# Mutating a minibinder against Endoribonuclease L-PSP

Target, Endoribonuclease L-PSP: MRPINTKLAPEAIGTYSQAIQCGDTVYLSGQIPLDPVTMQLCSEDIKLQITQVLENLSAVCEAAGGSLAHIAKLNVYLTDLQHFPLINEAMSRYFAAPYPARAAIGVSALPRGAQVEMDGIMVLPSK

Starting binder: DRMISLVKGNVMVTLVVDDDGNIKKQRIVPLDFSEEAFILEARLQEALKGVTHIDEATRRVRAL

A model of the two together, with the target as the first chain:
Amino acid sequence: MRPINTKLAPEAIGTYSQAIQCGDTVYLSGQIPLDPVTMQLCSEDIKLQITQVLENLSAVCEAAGGSLAHIAKLNVYLTDLQHFPLINEAMSRYFAAPYPARAAIGVSALPRGAQVEMDGIMVLPSK
Amino acid sequence: DRMISLVKGNVMVTLVVDDDGNIKKQRIVPLDFSEEAFILEARLQEALKGVTHIDEATRRVRAL
């Protein structure tokens, strides 16, 4: 297994990696909307939070040698499912068909008061 | 390298910069589908055209 690490996404502070690569499969840690420079929530605005999460995931995917287009499964966690249409809006700007497999669920809380978190699995092409 | 984000209205600008502040990568990301976001995205693209350093980019985003 190979750990993925980039300074372009929030630093992993704790007992986890930003991602772990096993062969062609990359397991992406959950991202909350932390600014990778300040390590604080980027904003209280849900639209900015969703965008920051997707930028953080993109940075980790690129460090793994791919892009968001290589995500096969994306999991979305929201403290308020009424924000789900905003997820679709943001994903239309960051993804193109074919879209990743996806789950979206409501949760009671996320770390640091975040309103959104995403994790996923990416698959890189074999040589 | 560092990723710096600047927000103007309903548009976010993300910049990858090196230790000297030179811009290596730039993205301009509207936060919604409004006409306001689309217009501001186009204005930011023009204002940042040819800009190579974070200090100038920051100044131009703020001045817009």
């Amino acid at each position: 297994m190979r750990p993925i690490n980039t300074k372009l996404a929030p630093e992993a502070i704790g007992t986890y990696s930003q991602a772990i690569q096993c062969g062609d499969t990359v397991y992406l840690s959950g991202q909350i909307p932390l600014d990778p420079v300040t390590m604080q929530l980027c904003s209280e605005d849900i639209k900015l939070q969703i965008t920051q999460v997707l930028e953080n995931l993109s940075a980790v995917c690129e460090a793994a040698g791919g892009s968001l287009a290589h995500i096969a499964k994306l999991n979305v966690y929201l403290t308020d499912l009424q924000h789900f249409p905003l997820i679709n809006e943001a994903m239309s700007r960051y993804f193109a068909a074919p879209y990743p497999a996806r789950a979206a669920i409501g949760v009671s809380a996320l770390p640091r008061g975040a309103q959104v978190e995403m994790d996923g699995i990416m698959v890189l092409p074999s040589k | 390298d560092r990723m710096i984000s600047l927000v103007k209205g309903n548009v976010m600008v993300t910049l990858v910069v090196d230790d000297d502040g030179n811009i290596k990568k730039q993205r301009i990301v509207p936060l919604d589908f409004s006409e306001e976001a689309f217009i501001l995205e186009a204005r930011l693209q023009e204002a940042l055209k040819g800009v190579t350093h974070i200090d100038e980019a920051t100044r131009r985003v703020r001045a817009l």

Every structure and binding outcome here comes from computation rather than experiment.

## T14S

The starting design is the first reference. Binder Thr14, on the second strand, rests against target Glu55. T14S is predicted to weaken binding greatly. The mutant has no reliable bound model, so the contacts cannot explain why losing one methyl group costs so much in this background. Thr14 stays.

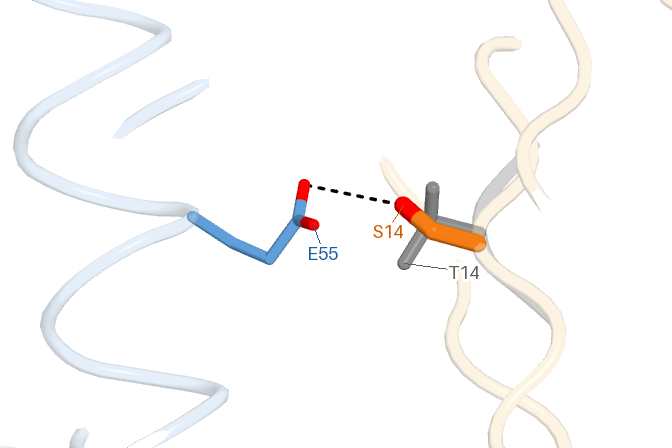
T14S beside target Glu55, with the old side chain in gray, the new one in orange and the target in blue. These views use one predicted model apiece and draw its polar contacts as dashes; the text follows the consensus of the predictions, so the two can differ.

## M12E

Binder Met12, also on the second strand, lies against target Thr51. The M12E variant is predicted to bind far less avidly than the reference, and its placement is uncertain. Glutamate may be costly to bury where a nonpolar chain sat, especially near the target's acidic Glu55. Met12 is kept.

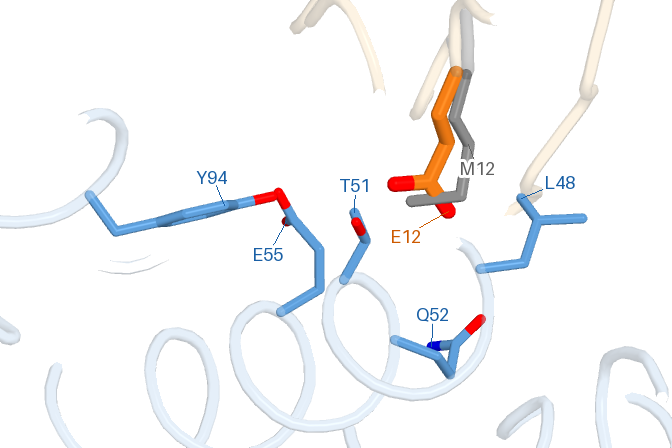
M12E laid onto the reference pose, with target Leu48, Thr51, Gln52, Glu55 and Tyr94.

## D1V/V7M/D32E

Binder Asp1 grazes target Lys7 and Leu8, binder Val7 meets target Leu48, and binder Asp32 leans on target Lys47 and forms a salt bridge with it. With D1V/V7M/D32E, the modelled interaction is severely undermined. No dependable complex emerges. Longer side chains could crowd Leu48 or misalign the salt bridge, but the three effects cannot be separated. The reference stands.

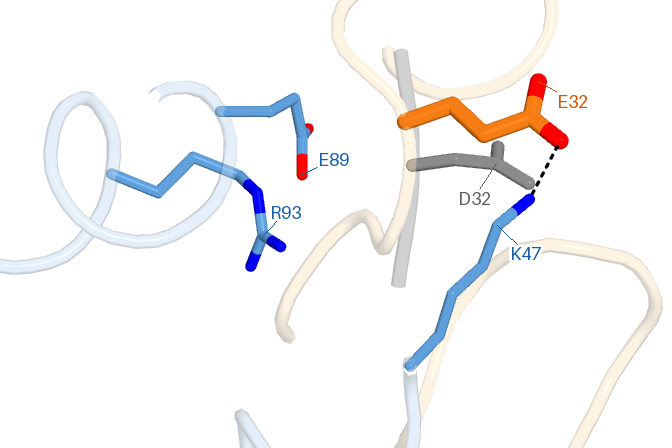
D32E with target Lys47, Glu89 and Arg93.

## R2K/N10D/F33L

In the binder, Arg2 brushes target Leu8, Asn10 has no lasting target contact, and loop residue Phe33 lies against target Glu89 and Arg93. The R2K/N10D/F33L form is predicted to grip the target more tightly, and it becomes the reference.

Binder Lys2 now meets target Val37, while Asp10 remains without a steady partner. Leu33 keeps both contacts of the phenylalanine and adds a backbone hydrogen bond to target Glu89. Binder Met12 also gains contact with target Glu55. The smaller leucine may let the loop settle closer to the target helix, although no single mutation can take the credit.

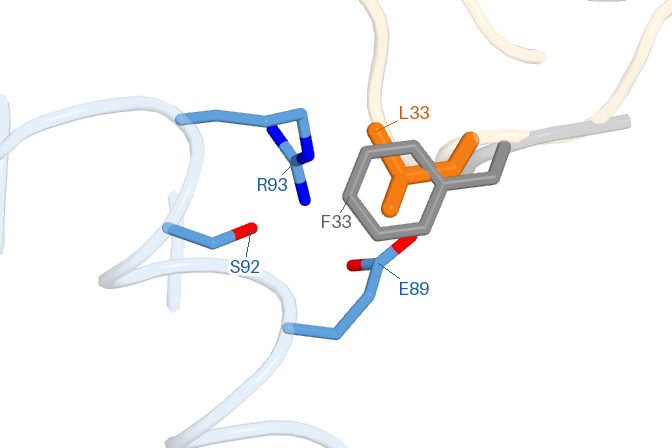
F33L with target Glu89, Ser92 and Arg93.

## T14H/V16I/P30A

Binder Thr14 and Val16 touch target Glu55 and Leu8, respectively, and the backbone of binder Pro30 hydrogen-bonds to target Arg93. T14H/V16I/P30A sharply weakens predicted binding. The binder's position is unresolved. Histidine and isoleucine both add bulk to one face of the second strand, which might hold it away from the target. None of the three is kept.

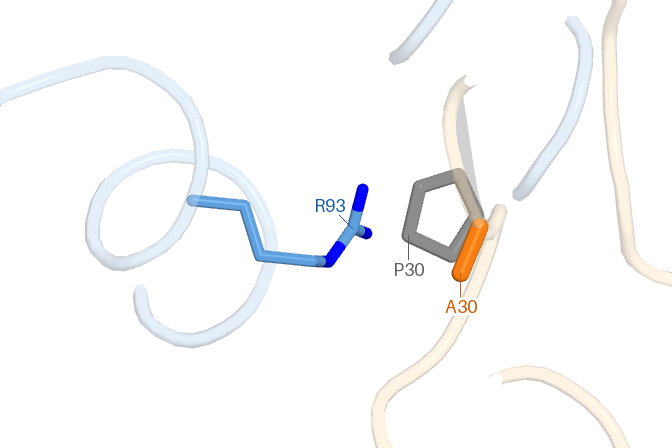
P30A laid onto the reference pose, beside target Arg93.

## D1E/T14G/L31F

Binder Asp1 skims target Lys7 and Leu8, and binder Thr14 contacts target Glu55. In the binder's loop, Leu31 nestles against target Leu48 and Thr51 while its backbone hydrogen-bonds to target Arg93. The D1E/T14G/L31F variant is expected to bind much less avidly than the reference and is dropped. With no trustworthy pose, the cause is open: glycine may loosen the strand, or the rigid aromatic ring may fit poorly in leucine's place.

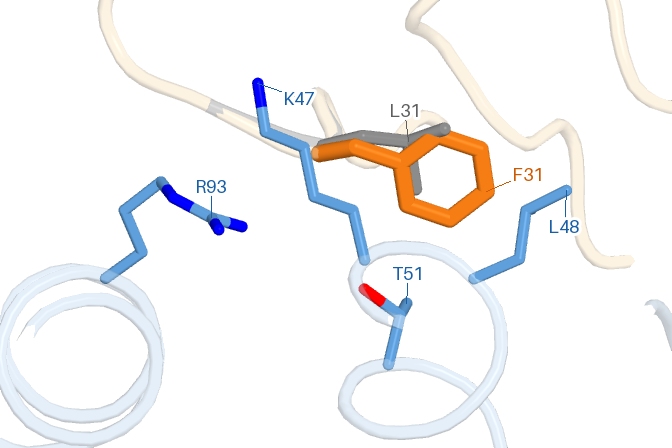
L31F laid onto the reference pose, with target Lys47, Leu48, Thr51 and Arg93.

## D1V/M3Y/K25R

Binder Asp1 lightly touches target Lys7 and Leu8, binder Met3 sits against that same leucine, and binder Lys25 forms a salt bridge with target Glu62. Due to D1V/M3Y/K25R, the computed interaction is badly undermined. New contacts cannot be assigned. Arginine preserves the positive charge, so shape may be the problem, whether at that salt bridge or at the bulky tyrosine. The reference is unchanged.

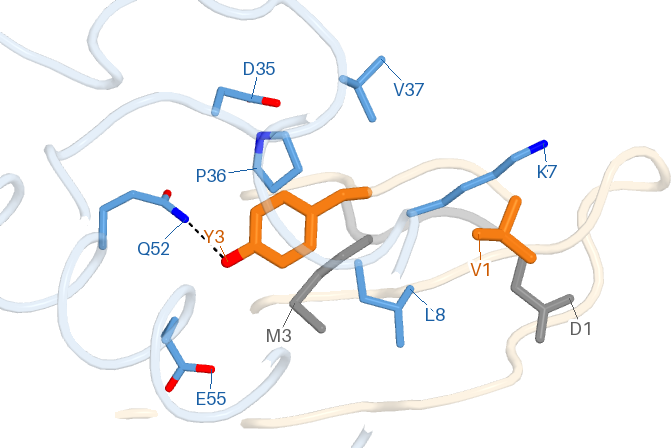
M3Y and D1V with target residues including Lys7, Leu8, Pro36, Val37 and Glu55.

## D1Y/V16T/L31F

Binder Asp1 lies at the edge of target Lys7 and Leu8, and binder Val16 presses on Leu8. Binder Leu31 contacts target Leu48 and Thr51 and, through its backbone, Arg93. The D1Y/V16T/L31F form is predicted to grip far less tightly and is set aside. It has no well-defined bound arrangement. Threonine puts a hydroxyl into a nonpolar contact, which may be unfavorable. L31F again accompanies a large loss, making it suspect without isolating it.

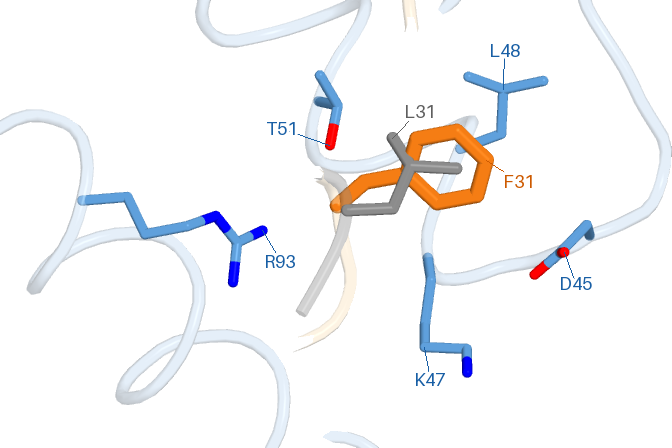
L31F with target Asp45, Lys47, Leu48, Thr51 and Arg93.

## K2R/S5E/P30I

On the binder's first strand, Lys2 contacts target Val37 and Ser5 just reaches target Gln52. Binder Pro30 makes its backbone hydrogen bond to target Arg93. K2R/S5E/P30I greatly weakens modelled binding, leaving no credible pose. Arg2 was compatible with a bound model in the starting design, so the new charge at position 5 or the branched chain at position 30 seems a likelier cause. The reference holds.

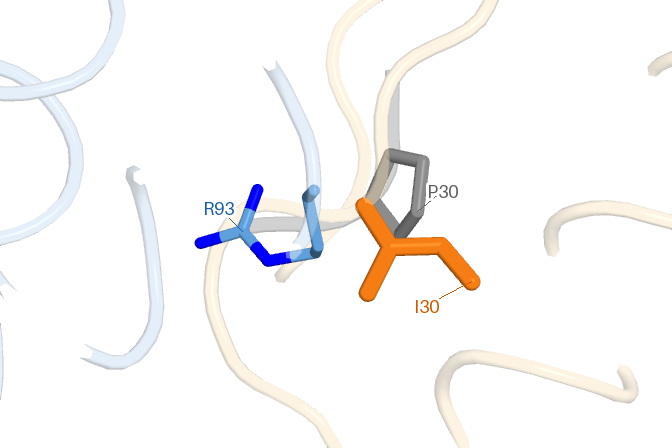
P30I laid onto the reference pose, next to target Arg93.

## D32R

Binder loop residue Asp32 pairs its negative charge with target Lys47. The D32R variant is predicted to bind far less avidly than the reference. Its placement is unreliable, but the chemistry suggests a reason: reversing the charge removes a salt bridge and puts a cation near target Lys47 and Arg93. Asp32 stays.

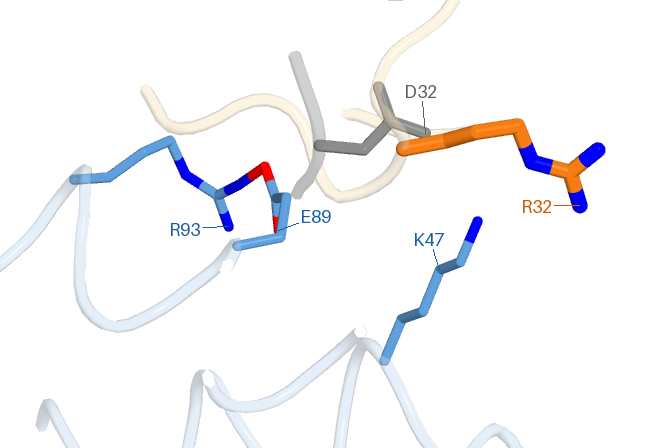
D32R with target Lys47, Glu89 and Arg93.

## D1I/M12W/D32L

Binder Asp1 grazes target Lys7 and Leu8, binder Met12 touches target Thr51 and Glu55, and binder Asp32 pairs with target Lys47. With D1I/M12W/D32L, the predicted interaction is heavily undermined. No convincing complex results. Leucine cannot form the salt bridge, and tryptophan may be too large for methionine's space, so either could contribute. All three are discarded.

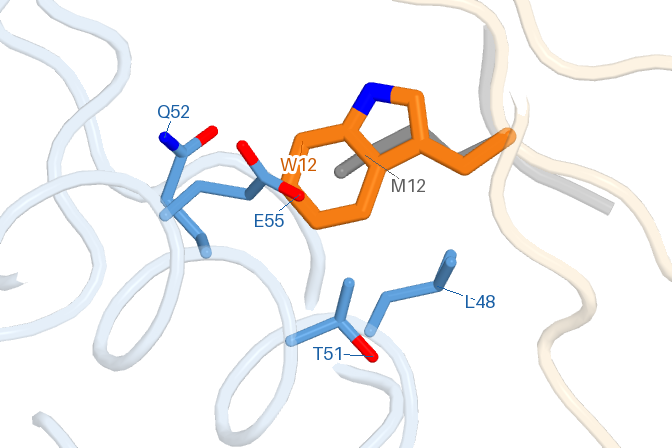
M12W with target Leu48, Thr51, Gln52 and Glu55.

## M3R

Binder Met3, on the first strand, makes a nonpolar contact with target Leu8. The M3R form is predicted to grip the target more tightly and becomes the new reference.

Arg3 still lies against target Leu8 and now reaches target Pro36 and Glu55. It also hydrogen-bonds to the target's Leu8 backbone and to its Asn56. Arginine's long hydrocarbon stem probably takes over methionine's packing role, while its guanidinium tip donates hydrogen bonds that methionine's side chain cannot. These gains appear to outweigh the loss of contact between binder Met12 and target Glu55.

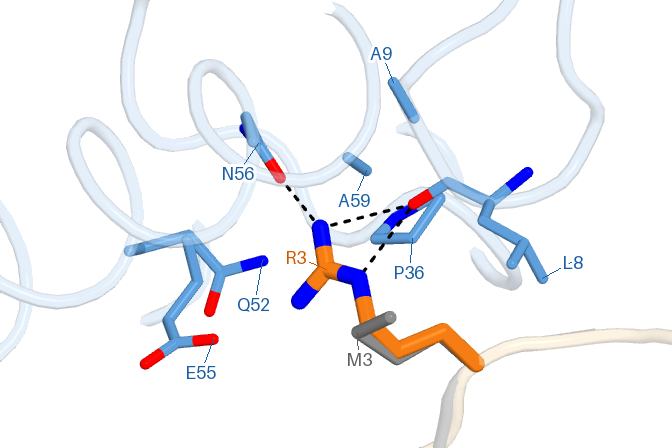
M3R with target Leu8, Ala9, Pro36, Gln52, Glu55, Asn56 and Ala59.

## L31E

Binder Leu31 sits against target Leu48 and Thr51, with its backbone hydrogen-bonded to target Arg93. L31E is predicted to weaken binding drastically, and no bound position can be trusted. A carboxylate here would probably have to shed water against a largely nonpolar surface while giving up leucine's packing. Leu31 is retained.

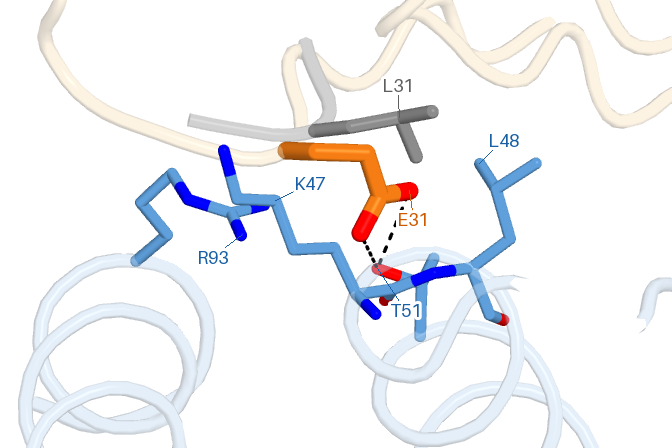
L31E with target Lys47, Leu48, Thr51 and Arg93.

## D1Q/T14S/P30A

Binder Asp1 brushes target Lys7 and Leu8, binder Thr14 now only skims target Glu55, and the backbone of binder Pro30 bonds to target Arg93. The D1Q/T14S/P30A variant is expected to bind about as well as the reference, which stays in place.

Gln1 and Ser14 make the same light contacts, and Ala30 keeps the backbone hydrogen bond, which does not require a proline ring. T14S alone was very costly in the starting design, so its effect seems to depend on context. Perhaps binder Arg3 now secures the region around target Glu55, though other differences could also matter.

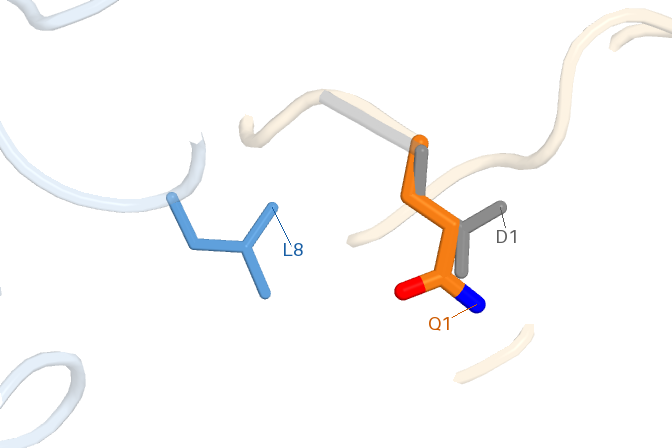
D1Q beside target Leu8.

## M12R

In the current reference, binder Met12 rests on target Thr51. Due to M12R, the modelled interaction is strongly undermined, and the mutant cannot be placed with confidence. Both a negative and a positive residue now fare poorly here, suggesting that the site needs an uncharged side chain of suitable size. Met12 remains.

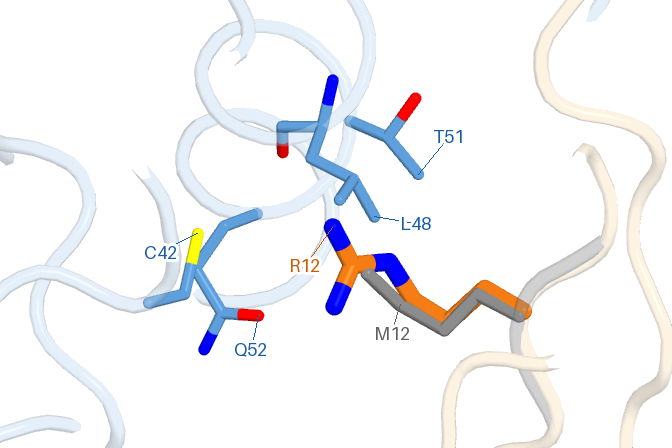
M12R laid onto the reference pose, with target Cys42, Leu48, Thr51 and Gln52.

## D1Q/F38L/L64Q

Binder Asp1 has only glancing contact with target Lys7 and Leu8. Neither Phe38, in the binder's first helix, nor its terminal Leu64 touches the target consistently. The D1Q/F38L/L64Q form is predicted to grip more tightly and takes over as the reference.

Gln1 remains peripheral, and Leu38 and Gln64 find no steady partners. Elsewhere, binder Lys2 regains the contact with target Val37 seen when it was introduced. The mutated residues' own contacts do not explain the gain, which may reflect an indirect effect on the binder's fold or positioning.

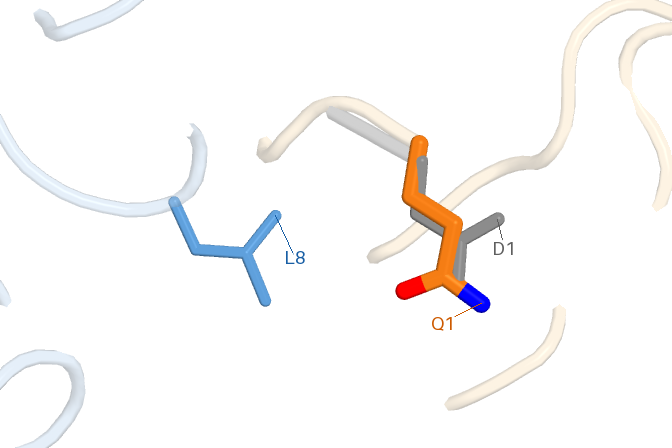
D1Q with target Leu8.

## R27L

Binder Arg27, on the third strand, forms a salt bridge with target Glu55. R27L greatly weakens predicted binding. Leu27 hardly reaches the glutamate, and binder Lys2 and Thr14 lose their respective contacts with target Val37 and Glu55. The salt bridge, which a shorter, neutral side chain cannot make, may therefore help seat the whole sheet. Arg27 is kept.

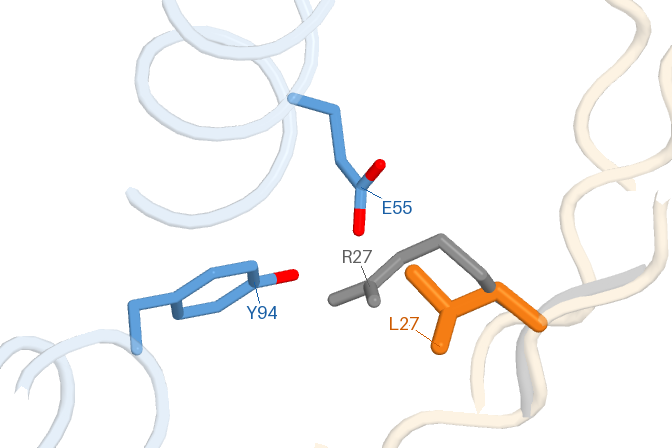
R27L with target Glu55 and Tyr94.

## R2K/N10D/F33L, M3R and D1Q/F38L/L64Q together

The best design overall carries D1Q/R2K/M3R/N10D/F33L/F38L/L64Q. It is predicted to bind far better than the starting design, and its interface is modelled with confidence.

Final binder: QKRISLVKGDVMVTLVVDDDGNIKKQRIVPLDLSEEALILEARLQEALKGVTHIDEATRRVRAQ

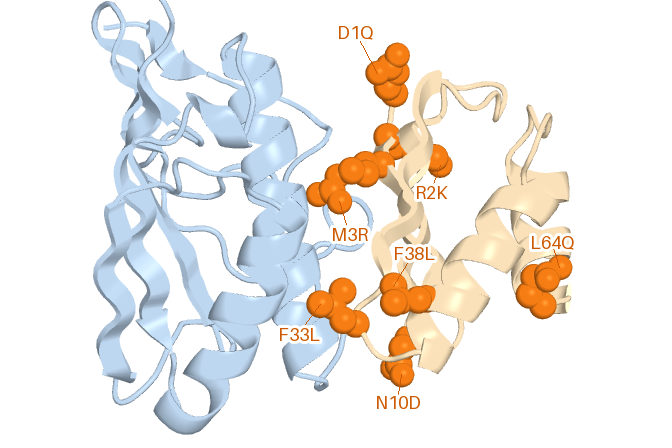
The final complex, with the target in pale blue, the binder in pale orange and side chains that differ from the start as orange spheres.

## What this target wants from a binder

The predictions favor a sheet and adjoining loop that combine matched charges with moderately sized nonpolar side chains. At binder position 3 they prefer arginine to methionine, as it both packs and hydrogen-bonds around target Leu8, Pro36, Glu55 and Asn56. They also favor binder Arg27 opposite target Glu55 and binder Asp32 opposite target Lys47. Binder Lys25 pairs with target Glu62, though it is never mutated alone.

Binder Val7, Met12 and Leu31 cover target Leu48 and Thr51, while binder Lys2, Val16, Val29 and Leu33 meet target Val37, Leu8, Tyr94 and Arg93, respectively. The binder backbone at positions 30 and 31 hydrogen-bonds to that arginine. Threonine is the safer choice at binder position 14, where tolerance of serine depends on the rest of the sequence.

The predictions disfavor either charge at binder position 12, an acid at 31, charge reversal at 32 and loss of the salt bridge at 27. Larger aromatic residues at 3, 12 and 31 also look unfavorable, but that evidence comes only from combined mutations.